Editing a minibinder against ribosomal protein uL5

The surface this binder covered was a sheet of strands, edged by loops and short helices, on the eukaryotic large ribosomal subunit protein uL5. The binder, a 64-residue chain of three helices, laid its first two helices across it.

The target sequence: MSAKAQNPMRELKIEKLVLNISVGESGDRLTRASKVLEQLSGQTPVHSKARYTVRTFGIRRNEKIAVHVTIRGPKSEEILERGLKVKEYQLRTKNFSETGNFGFGIQEHIDLGIKYDPSIGIYGMDFYVVMGRPGGRVSRRKRCRSTVGNSHKTSKEDTIAWFKQRYDADVLDK

The starting binder: DEDERMDEFNAATLAFKKYFKETDEEYTAFKVKAMSIVEDGDLDPEDMEEEFKKVEEEFLKFVR

This is the structural model for those sequences.
């Protein structure tokens, strides 16, 4: 602990990890992407559907285009750390949102220690980490919303500080 | 309904994928903003689409 040991309100934790593979089409590639997420998470992934036609990709409404899984608990921390090793524990300020969450992508899922399988291929994926605070003031009441003028300063900067300390990591401005 | 929020995220990010390289930091920033919109429980679907359009317009200025 580098700061004063003062505050449950500053004890950030990972609420969930969202893994997403967006292939932009249905069919075999999407099925294979689903297998990657299932092998990694041990959970059955959920398919995402286009809600409307996306002309630039030739995507029709209701076509399944992506697969995601939401992971909670200790497994989320384990998988997150595997992804952070791929990033060499270096993120940029742009990887952190004003609401104190963060995300990054990897180009090849095999870098997570998954065996290469030619029948599946190689897929990139996105990691999105939702942070929260333990304590009595959960977001059931949107009290902080009305005073939110400074919350991005405390939330984003708090998460960056937490990330650096928790993982012995770097956050670069560039 | 939560899965429907991921539908919106994936539709928006795929629409802009062609303007960015996969490791492009601007695309990463776009995706982080898009996911923050998805996680905002106060937005109904129409407000969410409007917020996505604002973010899309912001990032289109950097592409072309």
């Amino acid at each position: 602990m580098s700061a004063k040991a003062q505050n449950p309100m500053r004890e950030l934790k990972i609420e969930k990890l969202v893994l997403n593979i967006s292939v932009g089409e249905s069919g075999d590639r999407l099925t294979r992407a689903s297998k990657v997420l299932e092998q990694l998470s041990g959970q059955t992934p959920v398919h995402s559907k286009a809600r409307y036609t996306v002309r630039t990709f030739g995507i029709r409404r209701n076509e399944k285009i992506a697969v995601h899984v939401t992971i909670r608990g200790p497994k989320s921390e384990e998988i997150l750390e595997r992804g952070l090793k791929v990033k060499e524990y270096q993120l940029r300020t742009k990887n952190f949102s004003e609401t104190g969450n963060f995300g990054f992508g990897i180009q090849e899922h095999i870098d997570l220690g998954i065996k290469y399988d030619p029948s599946i291929g190689i897929y990139g994926m996105d990691f999105y980490v939702v942070m929260g605070r333990p304590g009595g003031r959960v977001s059931r009441r949107k009290r902080c919303r009305s005073t939110v003028g400074n919350s991005h300063k405390t939330s984003k900067e708090d998460t960056i500080a937490w990330f650096k300390q928790r993982y012995d990591a770097d956050v670069l401005d560039k | 309904d939560e899965d429907e929020r991921m539908d919106e995220f994936n539709a928006a990010t795929l629409a802009f994928k062609k303007y960015f390289k996969e490791t492009d930091e601007e695309y990463t920033a776009f995706k982080v903003k898009a996911m923050s919109i998805v996680e905002d429980g106060d937005l109904d679907p129409e407000d969410m689409e409007e917020e996505f359009k604002k973010v899309e317009e912001e990032f289109l200025k950097f592409v072309r």

Helix 1 ran past the target's N20, S48 and H68 toward the loop holding R51 and Y52. Helix 2 covered the target's K94, S97 and Y128. Every structure and outcome here was computed, with no affinity measurement behind it. Each trial edited the best binder so far, called the parent, and was compared with it.

Trial 1. We began with E26F, in helix 2, where the glutamate formed a salt bridge with the target's K94. The predicted outcome was no real change in binding, and the parent stayed. The phenylalanine only grazed K94, while the binder's L14 reached target I59 and its T23 hydrogen-bonded to target Q107. The salt bridge seemed dispensable, or else offset by those gains.

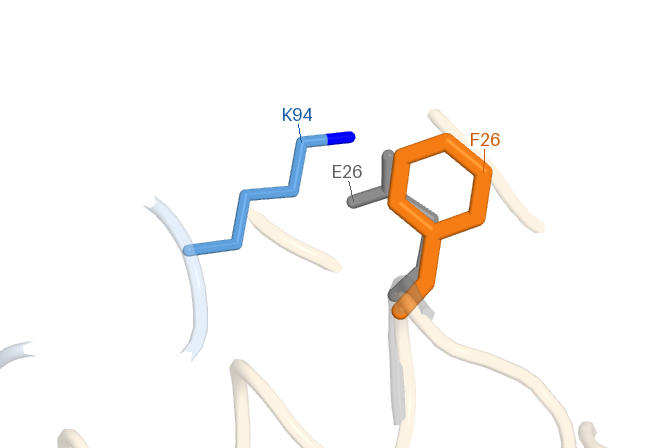
E26F beside target K94, with the old side chain in gray, the new one in orange and the target's residues in blue. These views use one predicted model apiece and draw its polar contacts as dashes; the text counts only contacts that most of the models share.

Trial 2. Next came D7V/A11L/V32S. In helix 1, D7 hydrogen-bonded to the backbone of target K49 and touched R51, and A11 lay against target Y52. In helix 2, V32 rested on the target's N95, S97 and G103. What we got was a predicted decline in binding, and the edits were dropped. The complex could not be modelled with confidence. Valine cannot make aspartate's hydrogen bond, and serine offers less greasy surface than valine, but no single edit could be blamed.

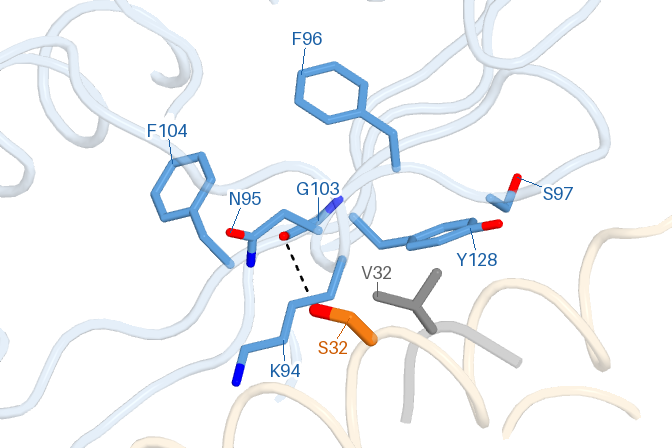
V32S with the surrounding target residues, including N95, S97 and G103.

Trial 3. E49K reversed a charge in helix 3, at a residue with no lasting hold on the target. The computed verdict for binding was no change, so the parent stayed. The lysine found no steady partner either, which probably explained the indifference, though the binder's L14 again reached target I59.

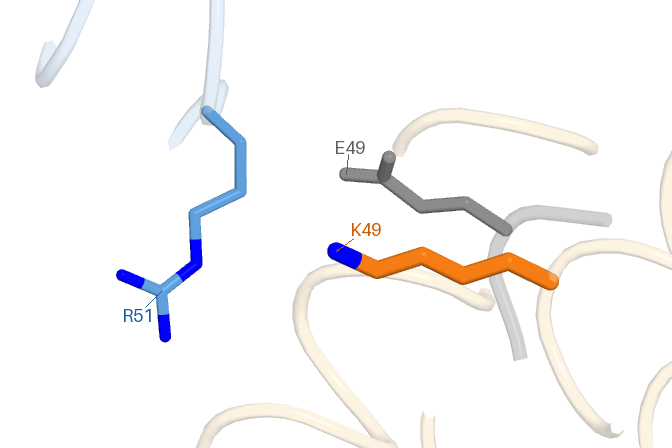
E49K shown with target R51.

Trial 4. A11M/L14I/S36F touched both helices. A11 lay against target Y52, L14 against target G24 and I65, and S36 hydrogen-bonded to target S97 and Y128. The outcome was no real change in predicted binding, and none was kept. Yet each new side chain touched more of the target: M11 spread over A50, R51, Y52 and V54, I14 added S22 and I59, and F36 lay between S97, N101, F102, Y128 and V129. Gains in packing may have cancelled against the lost hydrogen bonds.

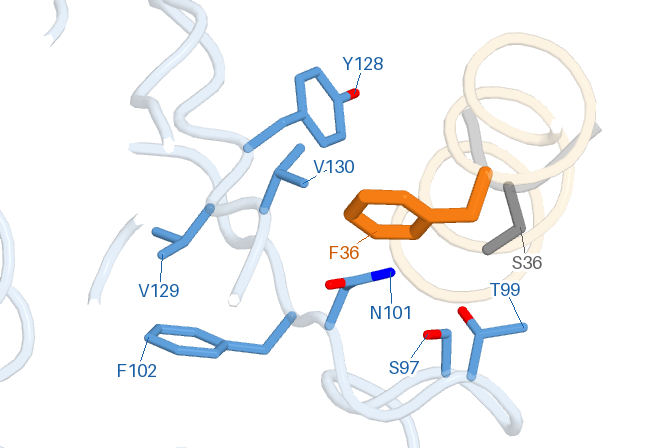
S36F among target residues including S97, N101, F102 and Y128.

Trial 5. M6Q changed a helix 1 methionine that sat on the target's V18, N20 and H68. With it came a predicted decline in binding, and the parent stayed. No reliable arrangement of the complex emerged. Glutamine is about as long as methionine but ends in a polar amide, so this patch of sheet probably needed a hydrophobic partner.

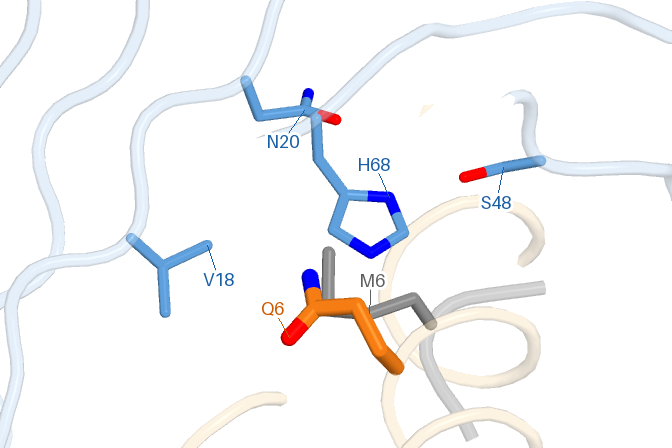
M6Q facing target V18, N20, S48 and H68.

Trial 6. E8R reversed the charge of a helix 1 glutamate that lay against the target's R51 and formed a salt bridge with it. The computed verdict for binding was improvement, and this became the parent. R8 merely brushed target Y52. Elsewhere, the binder's E4 moved against R51 and its K17 hydrogen-bonded to the backbone of target S22, while D3 and M6 lost touch with target V46 and V18, respectively. Helix 1 may have settled differently, since the arginine's own contacts did not explain the gain.

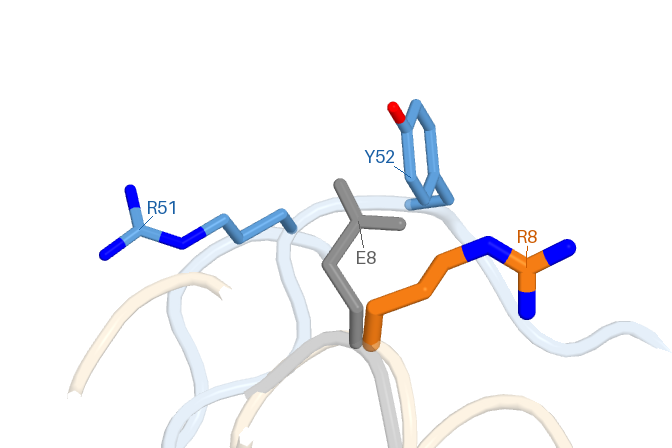
E8R next to target R51 and Y52.

Trial 7. Now S36F was tried alone, replacing the serine that hydrogen-bonded to target S97 and Y128. The outcome was a predicted loss of binding, and it was discarded. The ring again lay against the target's S97, N101, F102, Y128 and V129, but the hydrogen bonds were gone. Over in helix 1, E4 and D7 lost their contacts with target R51, and K17 its bond to target S22. A bulky ring here may have shifted the whole binder.

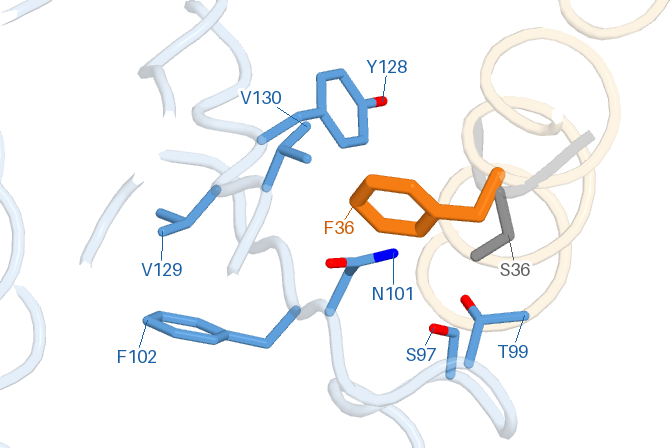
S36F with target S97, N101, F102, Y128 and V129.

Trial 8. E26Q took the charge off the glutamate paired with target K94 while preserving its shape. We got no shift in modelled binding, and kept the parent. The glutamine hardly reached K94, and the binder's L14 picked up target I59. As with phenylalanine, the design seemed able to spare this salt bridge.

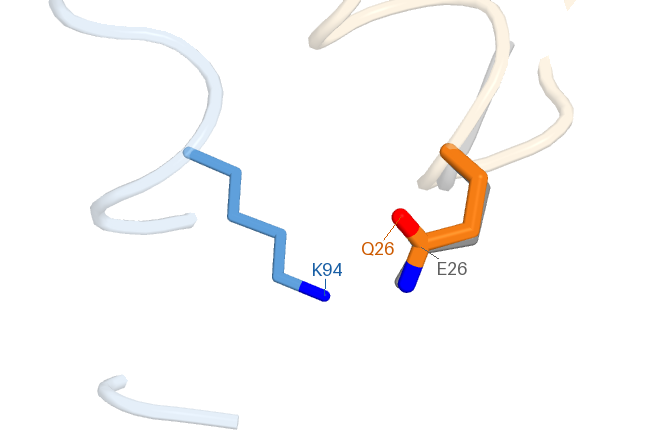
E26Q beside target K94.

Trial 9. A11M was next, on its own. In this parent, the small alanine made no consistent contact with the target. The predicted verdict for binding was improvement, and the edit was carried forward. Methionine stretched across the target's A50, R51 and Y52. The binder's R8 now lay against R51 and its K17 against target V23, although E4 and D7 lost contacts with R51. A long, flexible, nonpolar side chain likely filled space along this loop that alanine left empty.

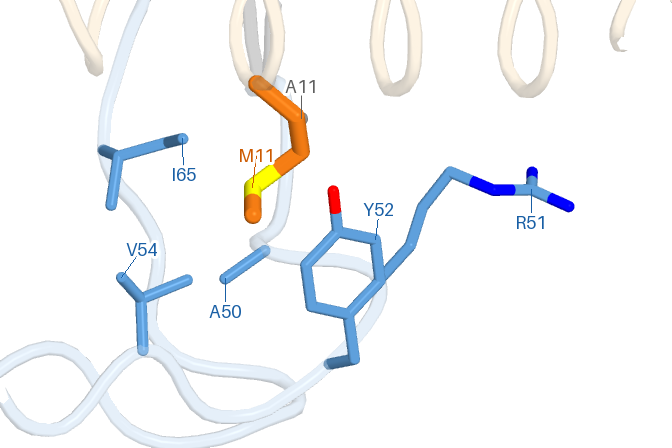
A11M with target A50, R51, Y52, V54 and I65.

Trial 10. L60E put a charge into helix 3, where the leucine had no regular contact with the target. The outcome was no real change in computed binding, and the parent stayed. The glutamate also stayed clear of the target, and only small rearrangements appeared around target S22 and V23. The position was probably too remote to matter.

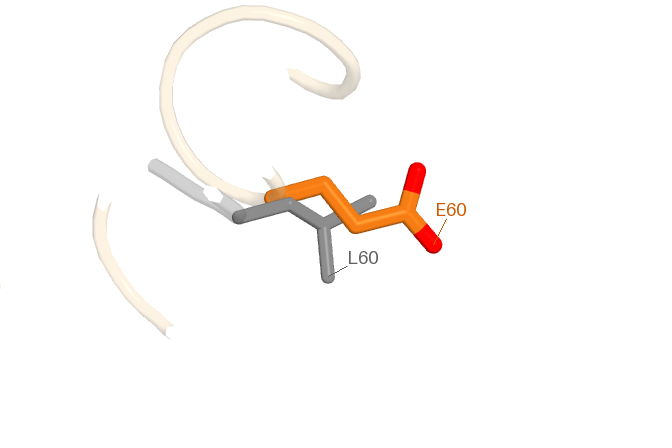
L60E, with no target residue close enough to be drawn.

Trial 11. Then came D3Q/S36F/I37L. D3, early in helix 1, only skimmed target V46 and H68. In helix 2, S36 hydrogen-bonded to target S97 and Y128, and I37 had no steady partner on the target. We got a large decline in predicted binding, and all were rejected. The binder could not be placed with confidence. S36F was a suspect, having hurt alone, but the other edits may have deepened the damage.

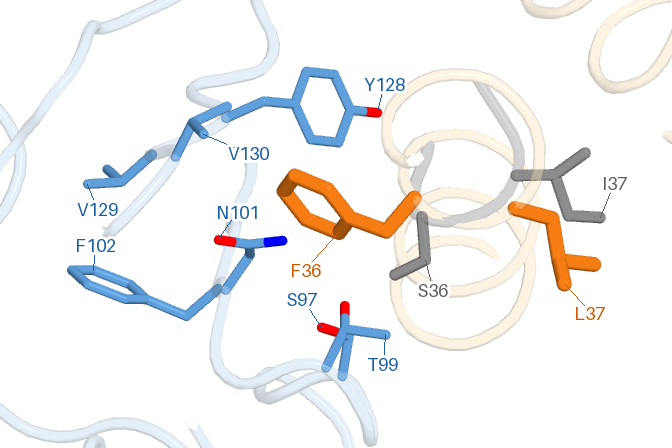
S36F/I37L near target S97, F102, Y128 and V130.

Trial 12. E22P/T23G/S36F paired the same serine edit with changes to the loop after helix 1. The backbone of E22 hydrogen-bonded to target Q107, and its side chain lay by target G124, near the like charge of D126. T23 touched target I106 and Q107, and S36 had its usual hydrogen bonds. The modelled verdict for binding was impairment, so the parent stayed. P22 and G23 scarcely met Q107, F36 sat as before, and the binder's V32 lost target S97. Either the altered loop or the ring could have been responsible.

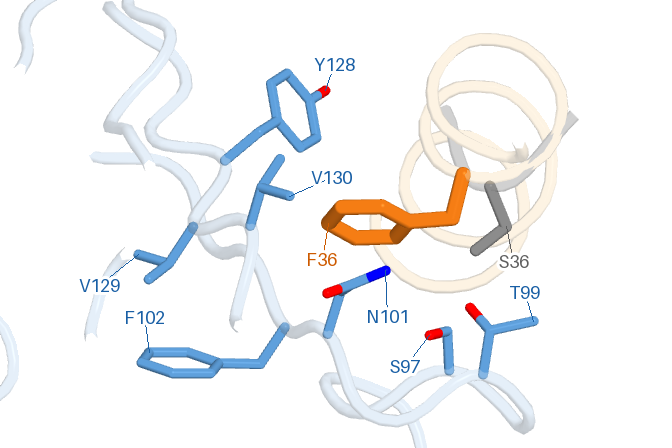
S36F beside target S97, T99, N101, F102 and Y128.

Trial 13. A29R lengthened a helix 2 alanine that rested against the target's K94. The outcome was a loss of predicted binding, and the edit was dropped. Arginine still touched K94, but the binder's K17 lost target S22 and V23, and E22 lost its bond to target Q107. Added bulk and positive charge beside a lysine plausibly nudged the binder out of place.

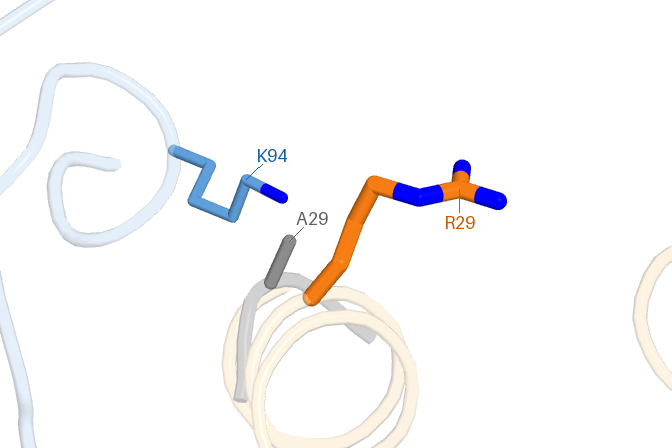
A29R against target K94.

Trial 14. E26S shortened the glutamate that lay along target K94 and paired with its charge. This time we got a predicted decline in binding, and the parent stayed. Serine made only glancing contact with K94. The binder's N10 gained a hydrogen bond to target S22, but K17 and E22 lost the same contacts as in trial 13. Since uncharged phenylalanine and glutamine had been tolerated, size may have mattered more than charge, though those were tested on earlier parents.

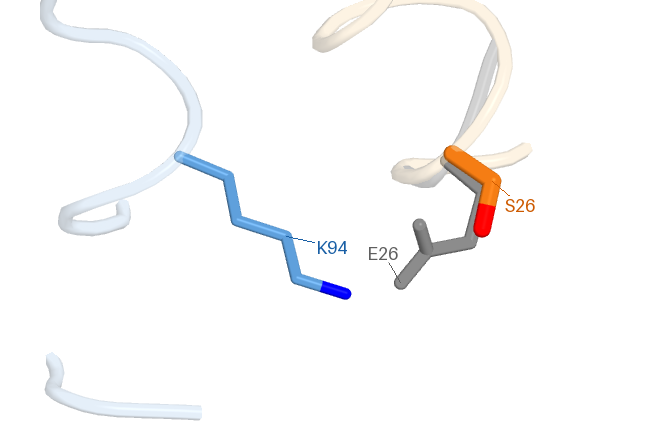
E26S beside target K94.

Trial 15. E2Y sat at the start of helix 1, where the glutamate made no stable contact with the target. The computed verdict for binding was improvement, giving a new parent. The tyrosine lightly touched the target's K16, V18, H68 and T70, and the binder's D42 met target R140. The ring may have covered a little more of the sheet, but such faint contacts left the reason uncertain.

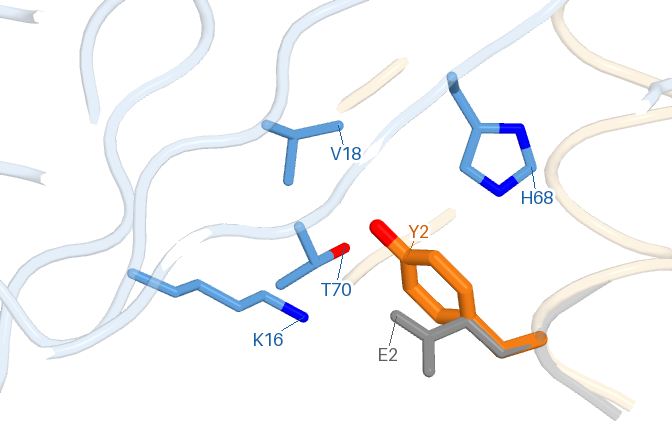
E2Y near target K16, V18, H68 and T70.

Trial 16. T13V/A15F/K17R fell within helix 1. T13 just grazed target S22, A15 just grazed target F57, and K17 lay against target S22 and V23. The outcome was a predicted gain in binding, and all three were carried forward. V13 and F15 remained marginal, while R17 hydrogen-bonded to the backbone of S22. The binder's N10 and L14 also engaged S22, though L14 lost target I59 and D42 lost target R140. A closer fit around S22 was a plausible cause, but no edit could be credited alone.

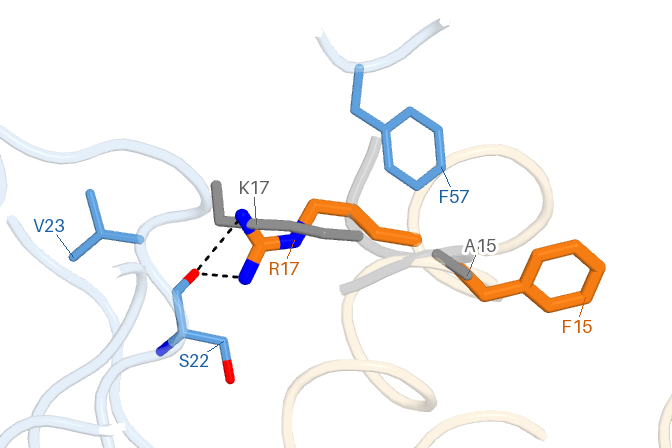
K17R and A15F with target S22, V23 and F57.

Trial 17. R17Q/A29Q/E39S spanned both helices. R17 bonded to the backbone of target S22, and A29 rested on target K94. E39, in helix 2, formed a salt bridge with target K16 and touched Y128 and V130. We got a decline in modelled binding, and the parent stayed. Q17 hardly touched S22, Q29 still met K94, and S39 kept only V130. Losing the hydrogen bond and the salt bridge probably outweighed new contacts, such as the binder's Y2 bonding to target T70, though the edits could not be separated.

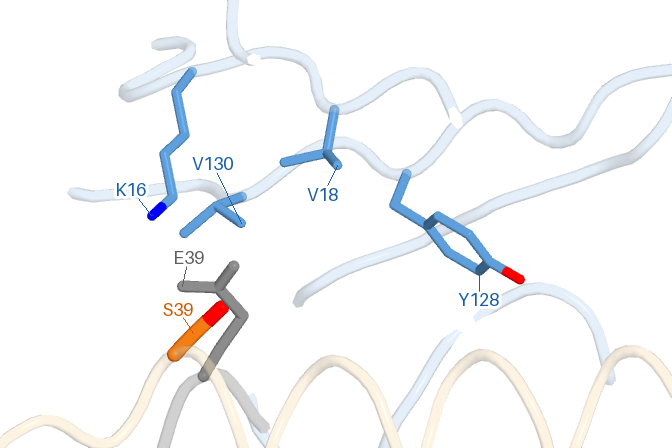
E39S with target K16, V18, Y128 and V130.

The best design overall came from trial 16 and carried E2Y/E8R/A11M/T13V/A15F/K17R, all in helix 1. Its interface was modelled with confidence, and its predicted binding was far better than the start's.

The final binder: DYDERMDRFNMAVLFFRKYFKETDEEYTAFKVKAMSIVEDGDLDPEDMEEEFKKVEEEFLKFVR

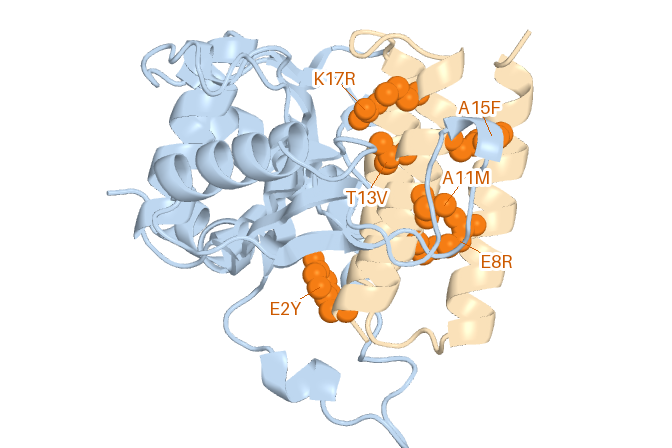
The whole final complex, with the target in pale blue, the binder in pale orange and the side chains that differ from the start as orange spheres.

So what did this target want? On helix 1, the predictions favored methionine at binder position 6, over target N20 and H68, and at 11, along the target's A50 to Y52 loop. They also favored tyrosine at 2 and arginine at 8, for less clear reasons. Polar side chains supplied the hydrogen bonds: D7 to target K49, N10 to target N20, S22 and S48, and R17 to target S22, with the nonpolar L14 resting on target I65. Of these, none was tested alone.

On helix 2, the predictions favored small residues: alanine at 29, against target K94, and serine at 36, by target Y128. The best model also kept the nonpolar V32 and M35 on target G103 and Y128, respectively, and salt bridges from E25, K31 and E39 to target R92, D126 and K16. The helix 3 edits made little difference. The choices the predictions argued against were a polar amide at 6, a very short side chain at 26, arginine at 29 and phenylalanine at 36, even though that ring touched more of the target than the serine it replaced.